The target is a cupin domain-containing protein from Pseudomonadota.

Target sequence: MFGAGAVMAADVPADSQLVQRSADLPAVAGSAEVFTGKVQVQNLSDPLPGMPVTSAYVIFEPGARSFWHTHPVGQTLIIVEGEGRSGVYGEKVSVLRKGDVVVCPKGVKHFHGAAPDQRMVQMTITAFDEQGSNVEWMEEVTDEQYLNTEE

Starting nanobody (VHH), numbered sequentially like the target: EVQLVESGGGLVQPGGSLRLSCAASGRPLSQYLSAWFRQAPGQEREFVAGISRTGGYILYADSVRGRFTNSRDNSKNTLYLQMNSLRAEDTAVYYCAAAEGNVIYNNGEAKFFDYWGQGTLVTVSS

Computed backbone of the complex, before any changes:
């Protein structure tokens, strides 16, 4: 073979690894249809056969948060920077700090976002079901719900 | 900034085959989650098949699994949909689509795809 199959971006090789440099992983604005406030999403990993998992950094500006949602398989969140919020519908909102880990089982209605006065970066790890779904978005989280913290 | 142009649609008998192409220009398709959607008259656009940015994961709607094959040729910057064992209910306008942001929201909903082709009509007529 030559490099005849090479293109502007490489696919995952069958018998080696793909290294994606951070400078080549752009952040894009999160949709206002599923986020309140300013949010950026930086896609990290794509799914593979037998490992139907994706990851991203999600960057929430102060006061920003997701709408309510569930996951058909589940989600893990890791707080990378700043102070976060994570809440289950009907419960008080947990205050999260760098290094904290949230494990949300399938079907649990939750949201996550930044503190009102501090931005937050989280890493998400989210699995797809066999139909290719990884999330079911619901209604916007109200200010009253968002601010109802355990503190 | 990616432009998408579909081709290959047409009239075919039930049980027949067609191969759709989606030629991309401006930016490489490998930078996007790429997908095929279809829309029958009076219906919402329906996800048909997708391929991840790095090509490692290919996804099909249940209604087409086993009959359609989604693939990408990065050297031609082209997405393909091989459609076999076609049925009357596969009649639709087929669209190629690409999404920049996909990790938090990736259940195949059309509203999260940023770039779209003009569509190519597939008619399966008995």
């Amino acid at each position: 073979m030559f490099g005849a199959g090479a293109v502007m971006a490489a696919d995952v090789p069958a018998d080696s690894q793909l290294v994606q440099r951070s400078a080549d992983l752009p952040a894009v604005a999160g949709s206002a249809e599923v986020f309140t406030g300013k949010v950026q999403v930086q896609n990290l990993s794509d799914p593979l056969p037998g490992m139907p998992v994706t990851s991203a950094y999600v960057i929430f500006e102060p006061g920003a948060r997701s709408f309510w949602h569930t996951h058909p398989v589940g989600q893990t969140l890791i707080i990378v920077e700043g102070e976060g919020r994570s809440g289950v519908y009907g419960e008080k909102v947990s205050v999260l700090r760098k290094g904290d880990v949230v494990v949300c089982p399938k079907g649990v209605k939750h949201f996550h976002g930044a503190a009102p006065d501090q931005r937050m970066v989280q890493m998400t790890i989210t699995a797809f079901d066999e139909q290719g779904s990884n999330v079911e978005w619901m209604e916007e989280v109200t200010d009253e719900q968002y601010l109802n913290t355990e503190e | 900034e990616v432009q998408l142009v579909e081709s290959g649609g047409g009239l075919v008998q039930p049980g027949g085959s067609l191969r759709l192409s989606c030629a991309a220009s401006g930016r490489p398709l490998s930078q996007y989650l790429s997908a095929w959607f279809r829309q029958a008259p009076g219906q919402e656009r329906e996800f048909v098949a997708g391929i991840s940015r790095t090509g490692g994961y290919i996804l099909y709607a249940d209604s087409v699994r086993g009959r359609f094959t989604n693939s990408r040729d990065n050297s031609k910057n082209t997405l393909y949909l091989q459609m076999n064992s076609l049925r009357a209910e596969d009649t639709a306008v087929y669209y190629c689509a690409a999404a920049e942001g996909n990790v938090i929201y990736n259940n195949g909903e059309a509203k999260f795809f940023d770039y779209w082709g003009q569509g190519t009509l597939v008619t399966v007529s008995s």

All structures and binding effects here are computed and would need confirming by experiment.

The first mutant is S52T/V103T/I104V. In the starting binder, S52 in CDR2 rests against target D46, while in CDR3, V103 contacts target N43, T54 and A56 and I104 lies against target W137. Given these replacements, the model would expect essentially unaltered binding. T52 adds target P47, T103 only grazes the surface, and V104 trades W137 for target T54 and a backbone hydrogen bond to N134. Gains and losses may cancel, and the starting design stays.

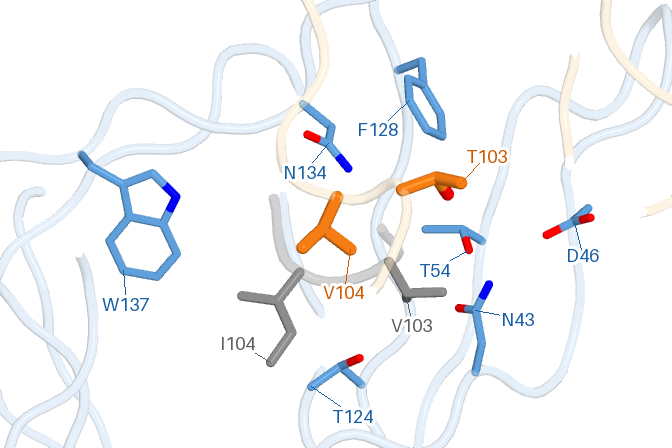
V103T and I104V near target N43, T54, N134 and W137, with old side chains gray, new ones orange and target residues blue. Here and below, any dashes link polar atoms that lie close in one sampled model; a bond that most other predictions lack is treated as absent in the text.

Next is E100Y/I104G/N106H, all in CDR3. E100 only brushes target V28 and N43, I104 contacts target W137, and N106 skims target G132 and S133. Honestly, this mutant looks like an improvement in the prediction, and it becomes the best design so far. Y100 lies against target P26 and V28, and H106 hydrogen-bonds to the backbone of target V135. G104 makes almost no contact, and CDR1 lets go of target M8 and A9. An aromatic ring plausibly suits the proline and valine better than a carboxylate does, but the credit belongs to the whole set.

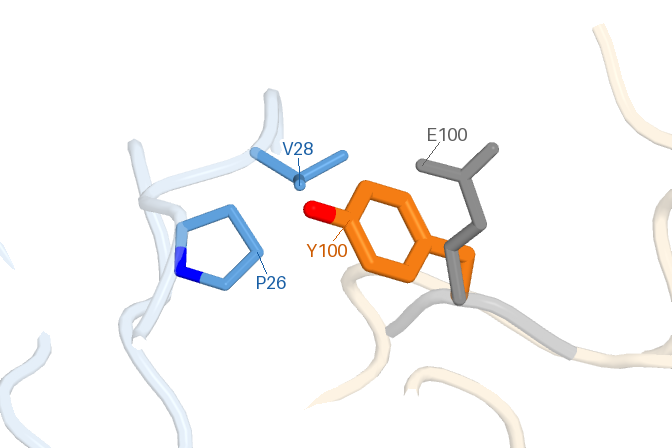
E100Y beside target P26 and V28.

In S52V/N107T, the outgoing serine hydrogen-bonds to target D46 and touches P47, and the CDR3 asparagine bonds to the backbone of target Q131. Relative to the best design so far, the predicted interaction is neither stronger nor weaker, so neither replacement is kept. The binder shifts, V52 keeps its neighbors without the hydrogen bond, and T107 bonds to the backbone of target G132. One change may offset the other.

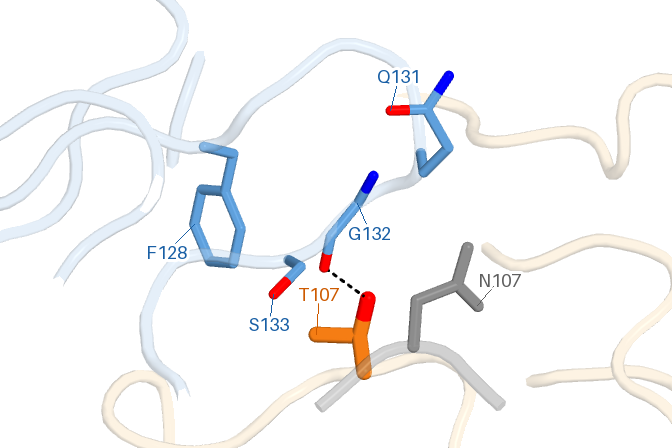
N107T beside target F128, Q131, G132 and S133.

Y57N replaces a CDR2 tyrosine that lies against target P47, L48 and P52. This variant probably binds far less strongly, by the model's estimate, and is dropped. No reliable binding position emerges, so there are no new contacts to read. The likely reason is that a small polar amide cannot cover a proline and leucine patch the way a broad ring does.

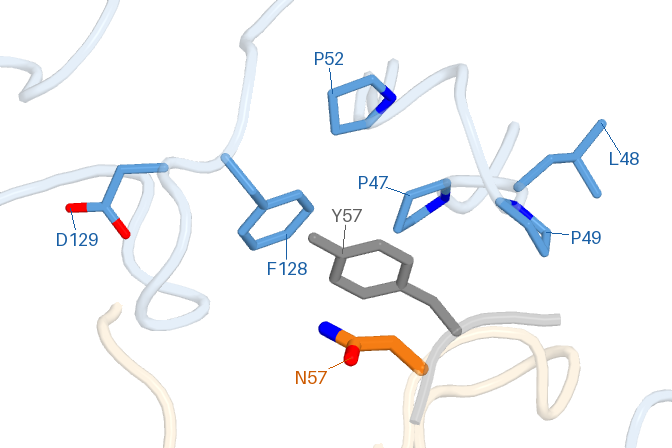
Y57N with target P47, L48, P49, P52 and F128.

H106N restores the original asparagine, removing a histidine that hydrogen-bonds to the backbone of target V135. Given this replacement, the model would expect about the same binding, and H106 stays. N106 still rests on target V135, and binder N102 picks up target F128. In this background, the histidine's bond appears dispensable.

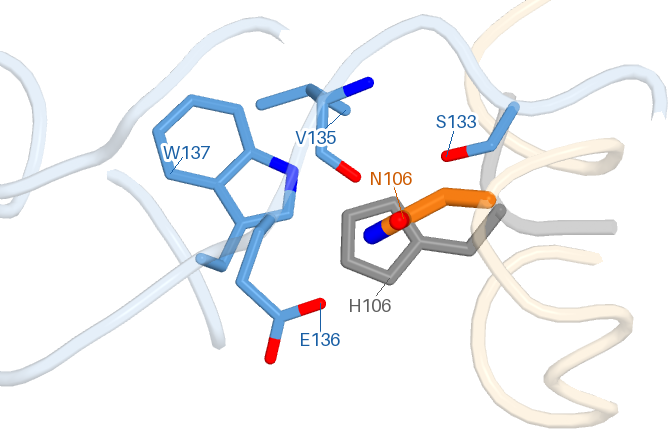
H106N near target S133, V135 and W137.

T54F/V103A changes both CDR2 and CDR3. Binder T54 contacts target V12, L18 and D46, hydrogen-bonding to D46 through side chain and backbone, while V103 now touches target F35 and V58. Honestly, the modelled mutant looks like a step forward, and both replacements carry on. The binder resettles with F54 against target L18, Q20 and D46, its backbone bond intact. A103 touches target V34 and makes a backbone bond to W137, and binder Q31, R53 and N102 gain contacts with target P26, S45 and A29, respectively. The ring may cover more surface while the smaller alanine lets CDR3 settle, though this mutant cannot separate the two.

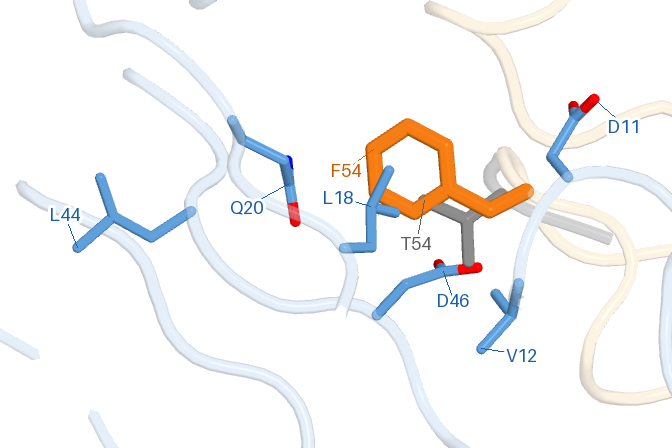
T54F among target V12, L18, Q20 and D46.

G108K puts a lysine on a CDR3 position that has no consistent contact with the target. Relative to the best design so far, it makes the computed interaction weaker and is set aside. K108 only grazes target Q131. Binder Y57 gains target D129 and G132, but N102 loses target A29 and V41, and A103 loses target V34. In this version of the loop, the lysine seems to disturb existing contacts while offering little itself.

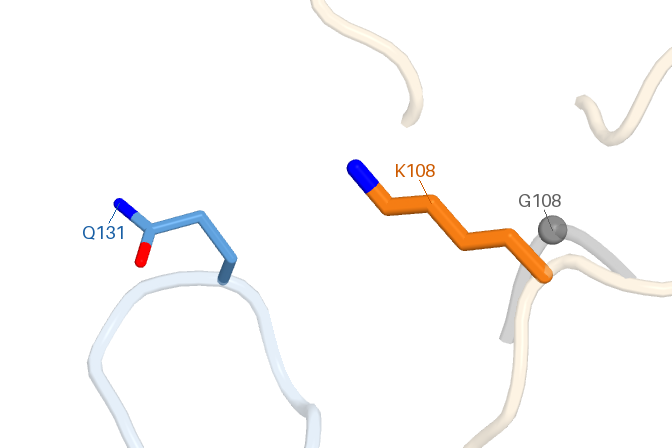
G108K beside target Q131.

H106N comes up again, now alongside F54 and A103, with the histidine resting on target V135. The variant probably binds less strongly, according to the prediction, so H106 remains. N106 makes only glancing contact and the binder moves. Y105 gains target G132, but Y100 loses its backbone bond to target N43, and N102 loses target A29 and V41. Since the same replacement was neutral earlier, the histidine's value seems to depend on how the rest of the binder sits.

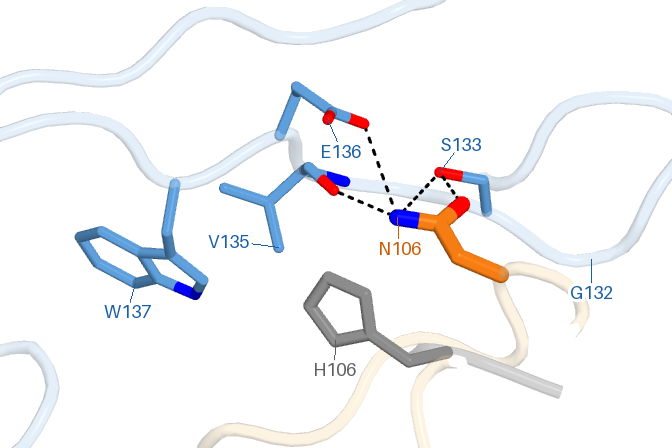
H106N near target G132, S133, V135 and W137.

F54T/Y100L/H106N removes three rings: F54 from target L18, Q20 and D46, Y100 from target P26 and V28, and H106 from target V135. Given these replacements, the model would expect diminished binding, and none is kept. In the shifted complex, binder T54 bonds to target V12 and D46, and N106 to target S133, N134 and V135. L100 keeps target V28 but not P26, and S52 loses its bond to target D46. The added hydrogen bonds apparently do not make up for the lost ring contacts, although no single replacement can be blamed.

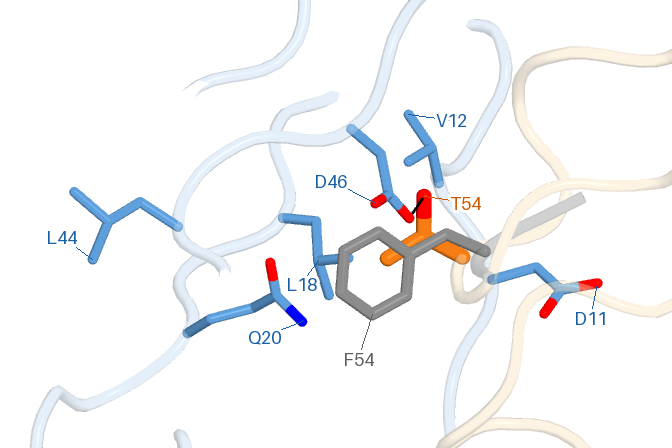
F54T among target V12, L18, Q20 and D46.

F54A changes only the phenylalanine lying against target L18, Q20 and D46. Honestly, this mutant looks like a step backward in the model, and F54 stays. A54 keeps its contact and backbone bond with target D46 but reaches neither L18 nor Q20. The binder shifts, and S52, R53 and N102 lose hydrogen bonds. This is more direct evidence that the ring contributes, perhaps by steadying the surrounding interface as well.

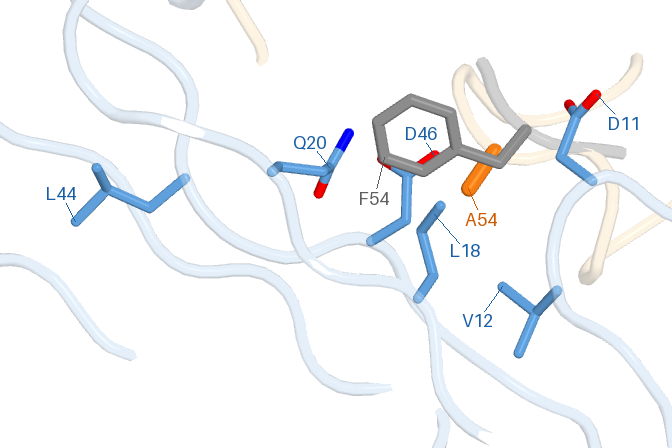
F54A with target L18, Q20 and D46.

N107V replaces an asparagine that at this point hydrogen-bonds to the backbone of target G132. Relative to the best design so far, it makes the predicted interaction stronger and is carried forward. V107 sits against target G132 and pairs with it backbone to backbone, while binder Y105 loses a bond to target D46. A branched side chain may favor the extended backbone this pairing needs. Threonine made the same pairing with no net gain, but it came with S52V in an earlier background.

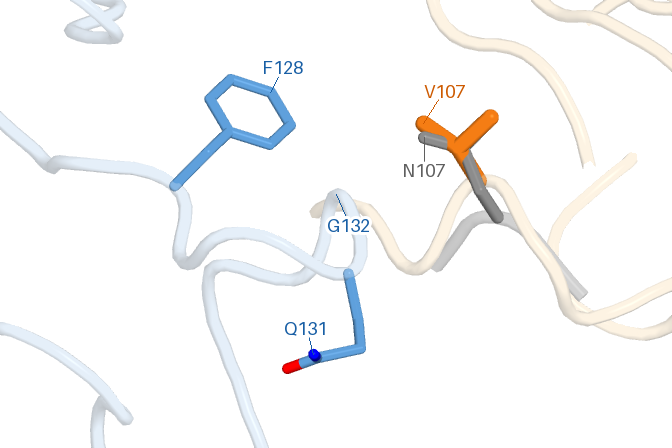
N107V beside target F128, Q131 and G132.

G108K returns with V107 next door, where the glycine now just brushes target Q131. This variant probably binds more strongly, going by the model, and becomes the best design so far. K108 lies along target Q131 and hydrogen-bonds to it, and binder Y57 gains target F128 and the backbone of D129. The two G108K mutants differ only at position 107, so the valine likely positions the loop where the lysine can be useful.

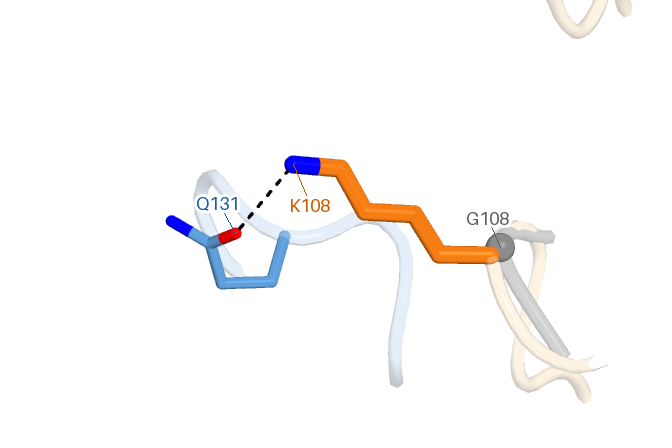
G108K next to target Q131.

S52G/F54H is a CDR2 pair. S52 hydrogen-bonds to target D46 and touches P47, and F54 contacts target A9, L18, Q20 and D46. Given these replacements, the model would expect weaker binding, so both are discarded. G52 hardly reaches target D46, yet H54 is well connected, with hydrogen bonds to target V12, Q20 and D46, and framework R72 forms a salt bridge with target D11. Binder Y57 and L59 lose target D129 and Q131, respectively. The contacts do not clearly explain the result, though a floppier loop or a more polar ring could be responsible.

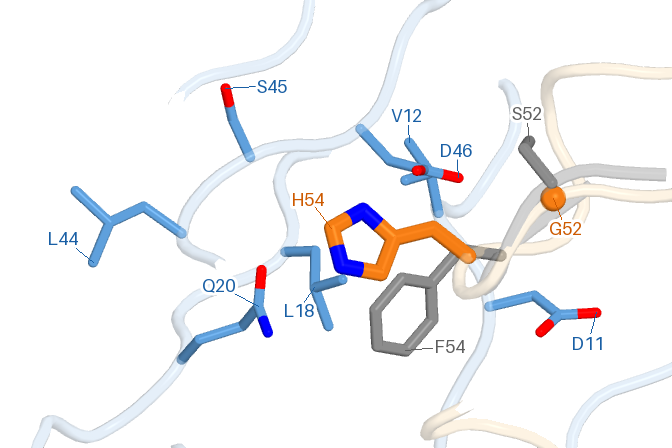
S52G and F54H near target V12, L18, Q20 and D46.

L59W/F113Y replaces a CDR2 leucine touching target Q131 and a CDR3 phenylalanine with no lasting target contact. Honestly, the computed mutant looks like an improvement, and both replacements are kept. W59 lies against target F128 and G132, while Y113 still makes no regular contact. As the binder shifts, G56 forms a backbone bond to target D46 and Y57 gains target L48 and P49, although R53 loses its salt bridge with target D46. The large indole meeting a phenylalanine is the more obvious explanation, but an indirect effect of Y113 cannot be excluded.

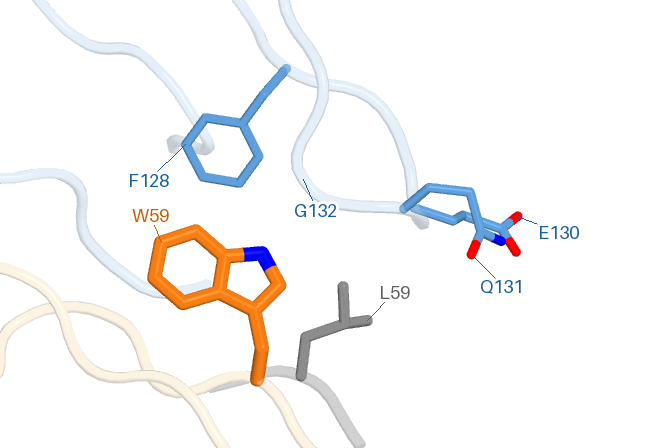
L59W beside target F128, Q131 and G132.

G55H adds a ring at a CDR2 glycine that only skims target M8, A9 and D46. Relative to the best design so far, it makes the modelled interaction much weaker and is rejected. H55 reaches target V12 and L48, and R53 regains its salt bridge, but the binder is displaced. R53 loses its bond to target L44, G56 its bond to target D46, and framework N74 its close fit against target D11. The turn probably needs glycine's small size or backbone freedom.

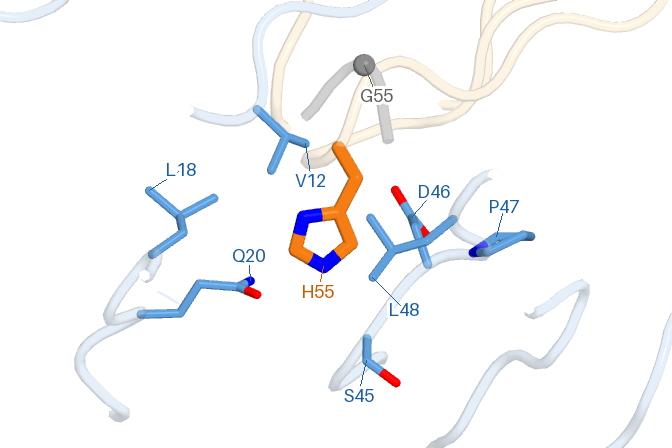
G55H among target V12, L18, D46 and L48.

The best design overall is the L59W/F113Y mutant, which differs from the start by T54F/L59W/E100Y/V103A/I104G/N106H/N107V/G108K/F113Y. It is predicted to bind far better than the starting nanobody, and the model is confident in its interface.

Final sequence: EVQLVESGGGLVQPGGSLRLSCAASGRPLSQYLSAWFRQAPGQEREFVAGISRFGGYIWYADSVRGRFTNSRDNSKNTLYLQMNSLRAEDTAVYYCAAAYGNAGYHVKEAKFYDYWGQGTLVTVSS

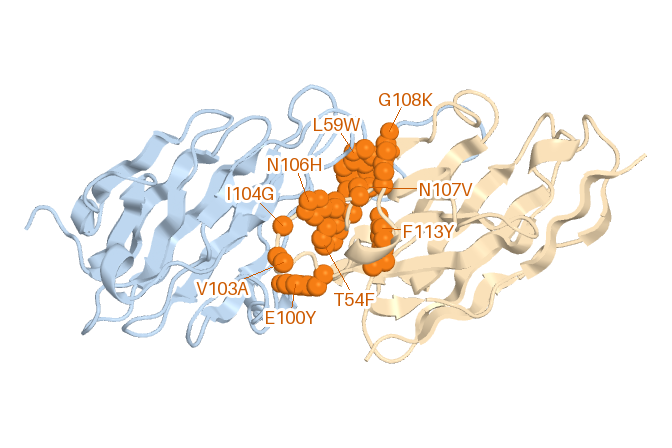
The whole final complex, with the target pale blue, the binder pale orange and side chains that differ from the start as orange spheres.

The predictions favor a CDR2 that surrounds target D46 with hydrogen bonds, from the side chain of S52 and the backbones of R53, F54 and G56, and covers nearby surfaces with aromatic rings. Y57 on target P47, L48, P49 and P52 has the strongest support, followed by F54 on target L18 and Q20. W59 on target F128 also fits, though it was never tested alone.

In CDR3, they favor Y100 against target P26 and V28 and a small A103 near target V34, both introduced alongside other replacements. Along target Q131 to V135, they favor backbone pairing from Y105 and V107, histidine at 106, and lysine at 108 once V107 is present.

The predictions argue against shrinking the rings at binder positions 54 and 57, putting bulk at G55, or trading ring contacts for extra hydrogen bonds. They also caution against assuming that a replacement at 106 or 108 will behave the same way once other positions change.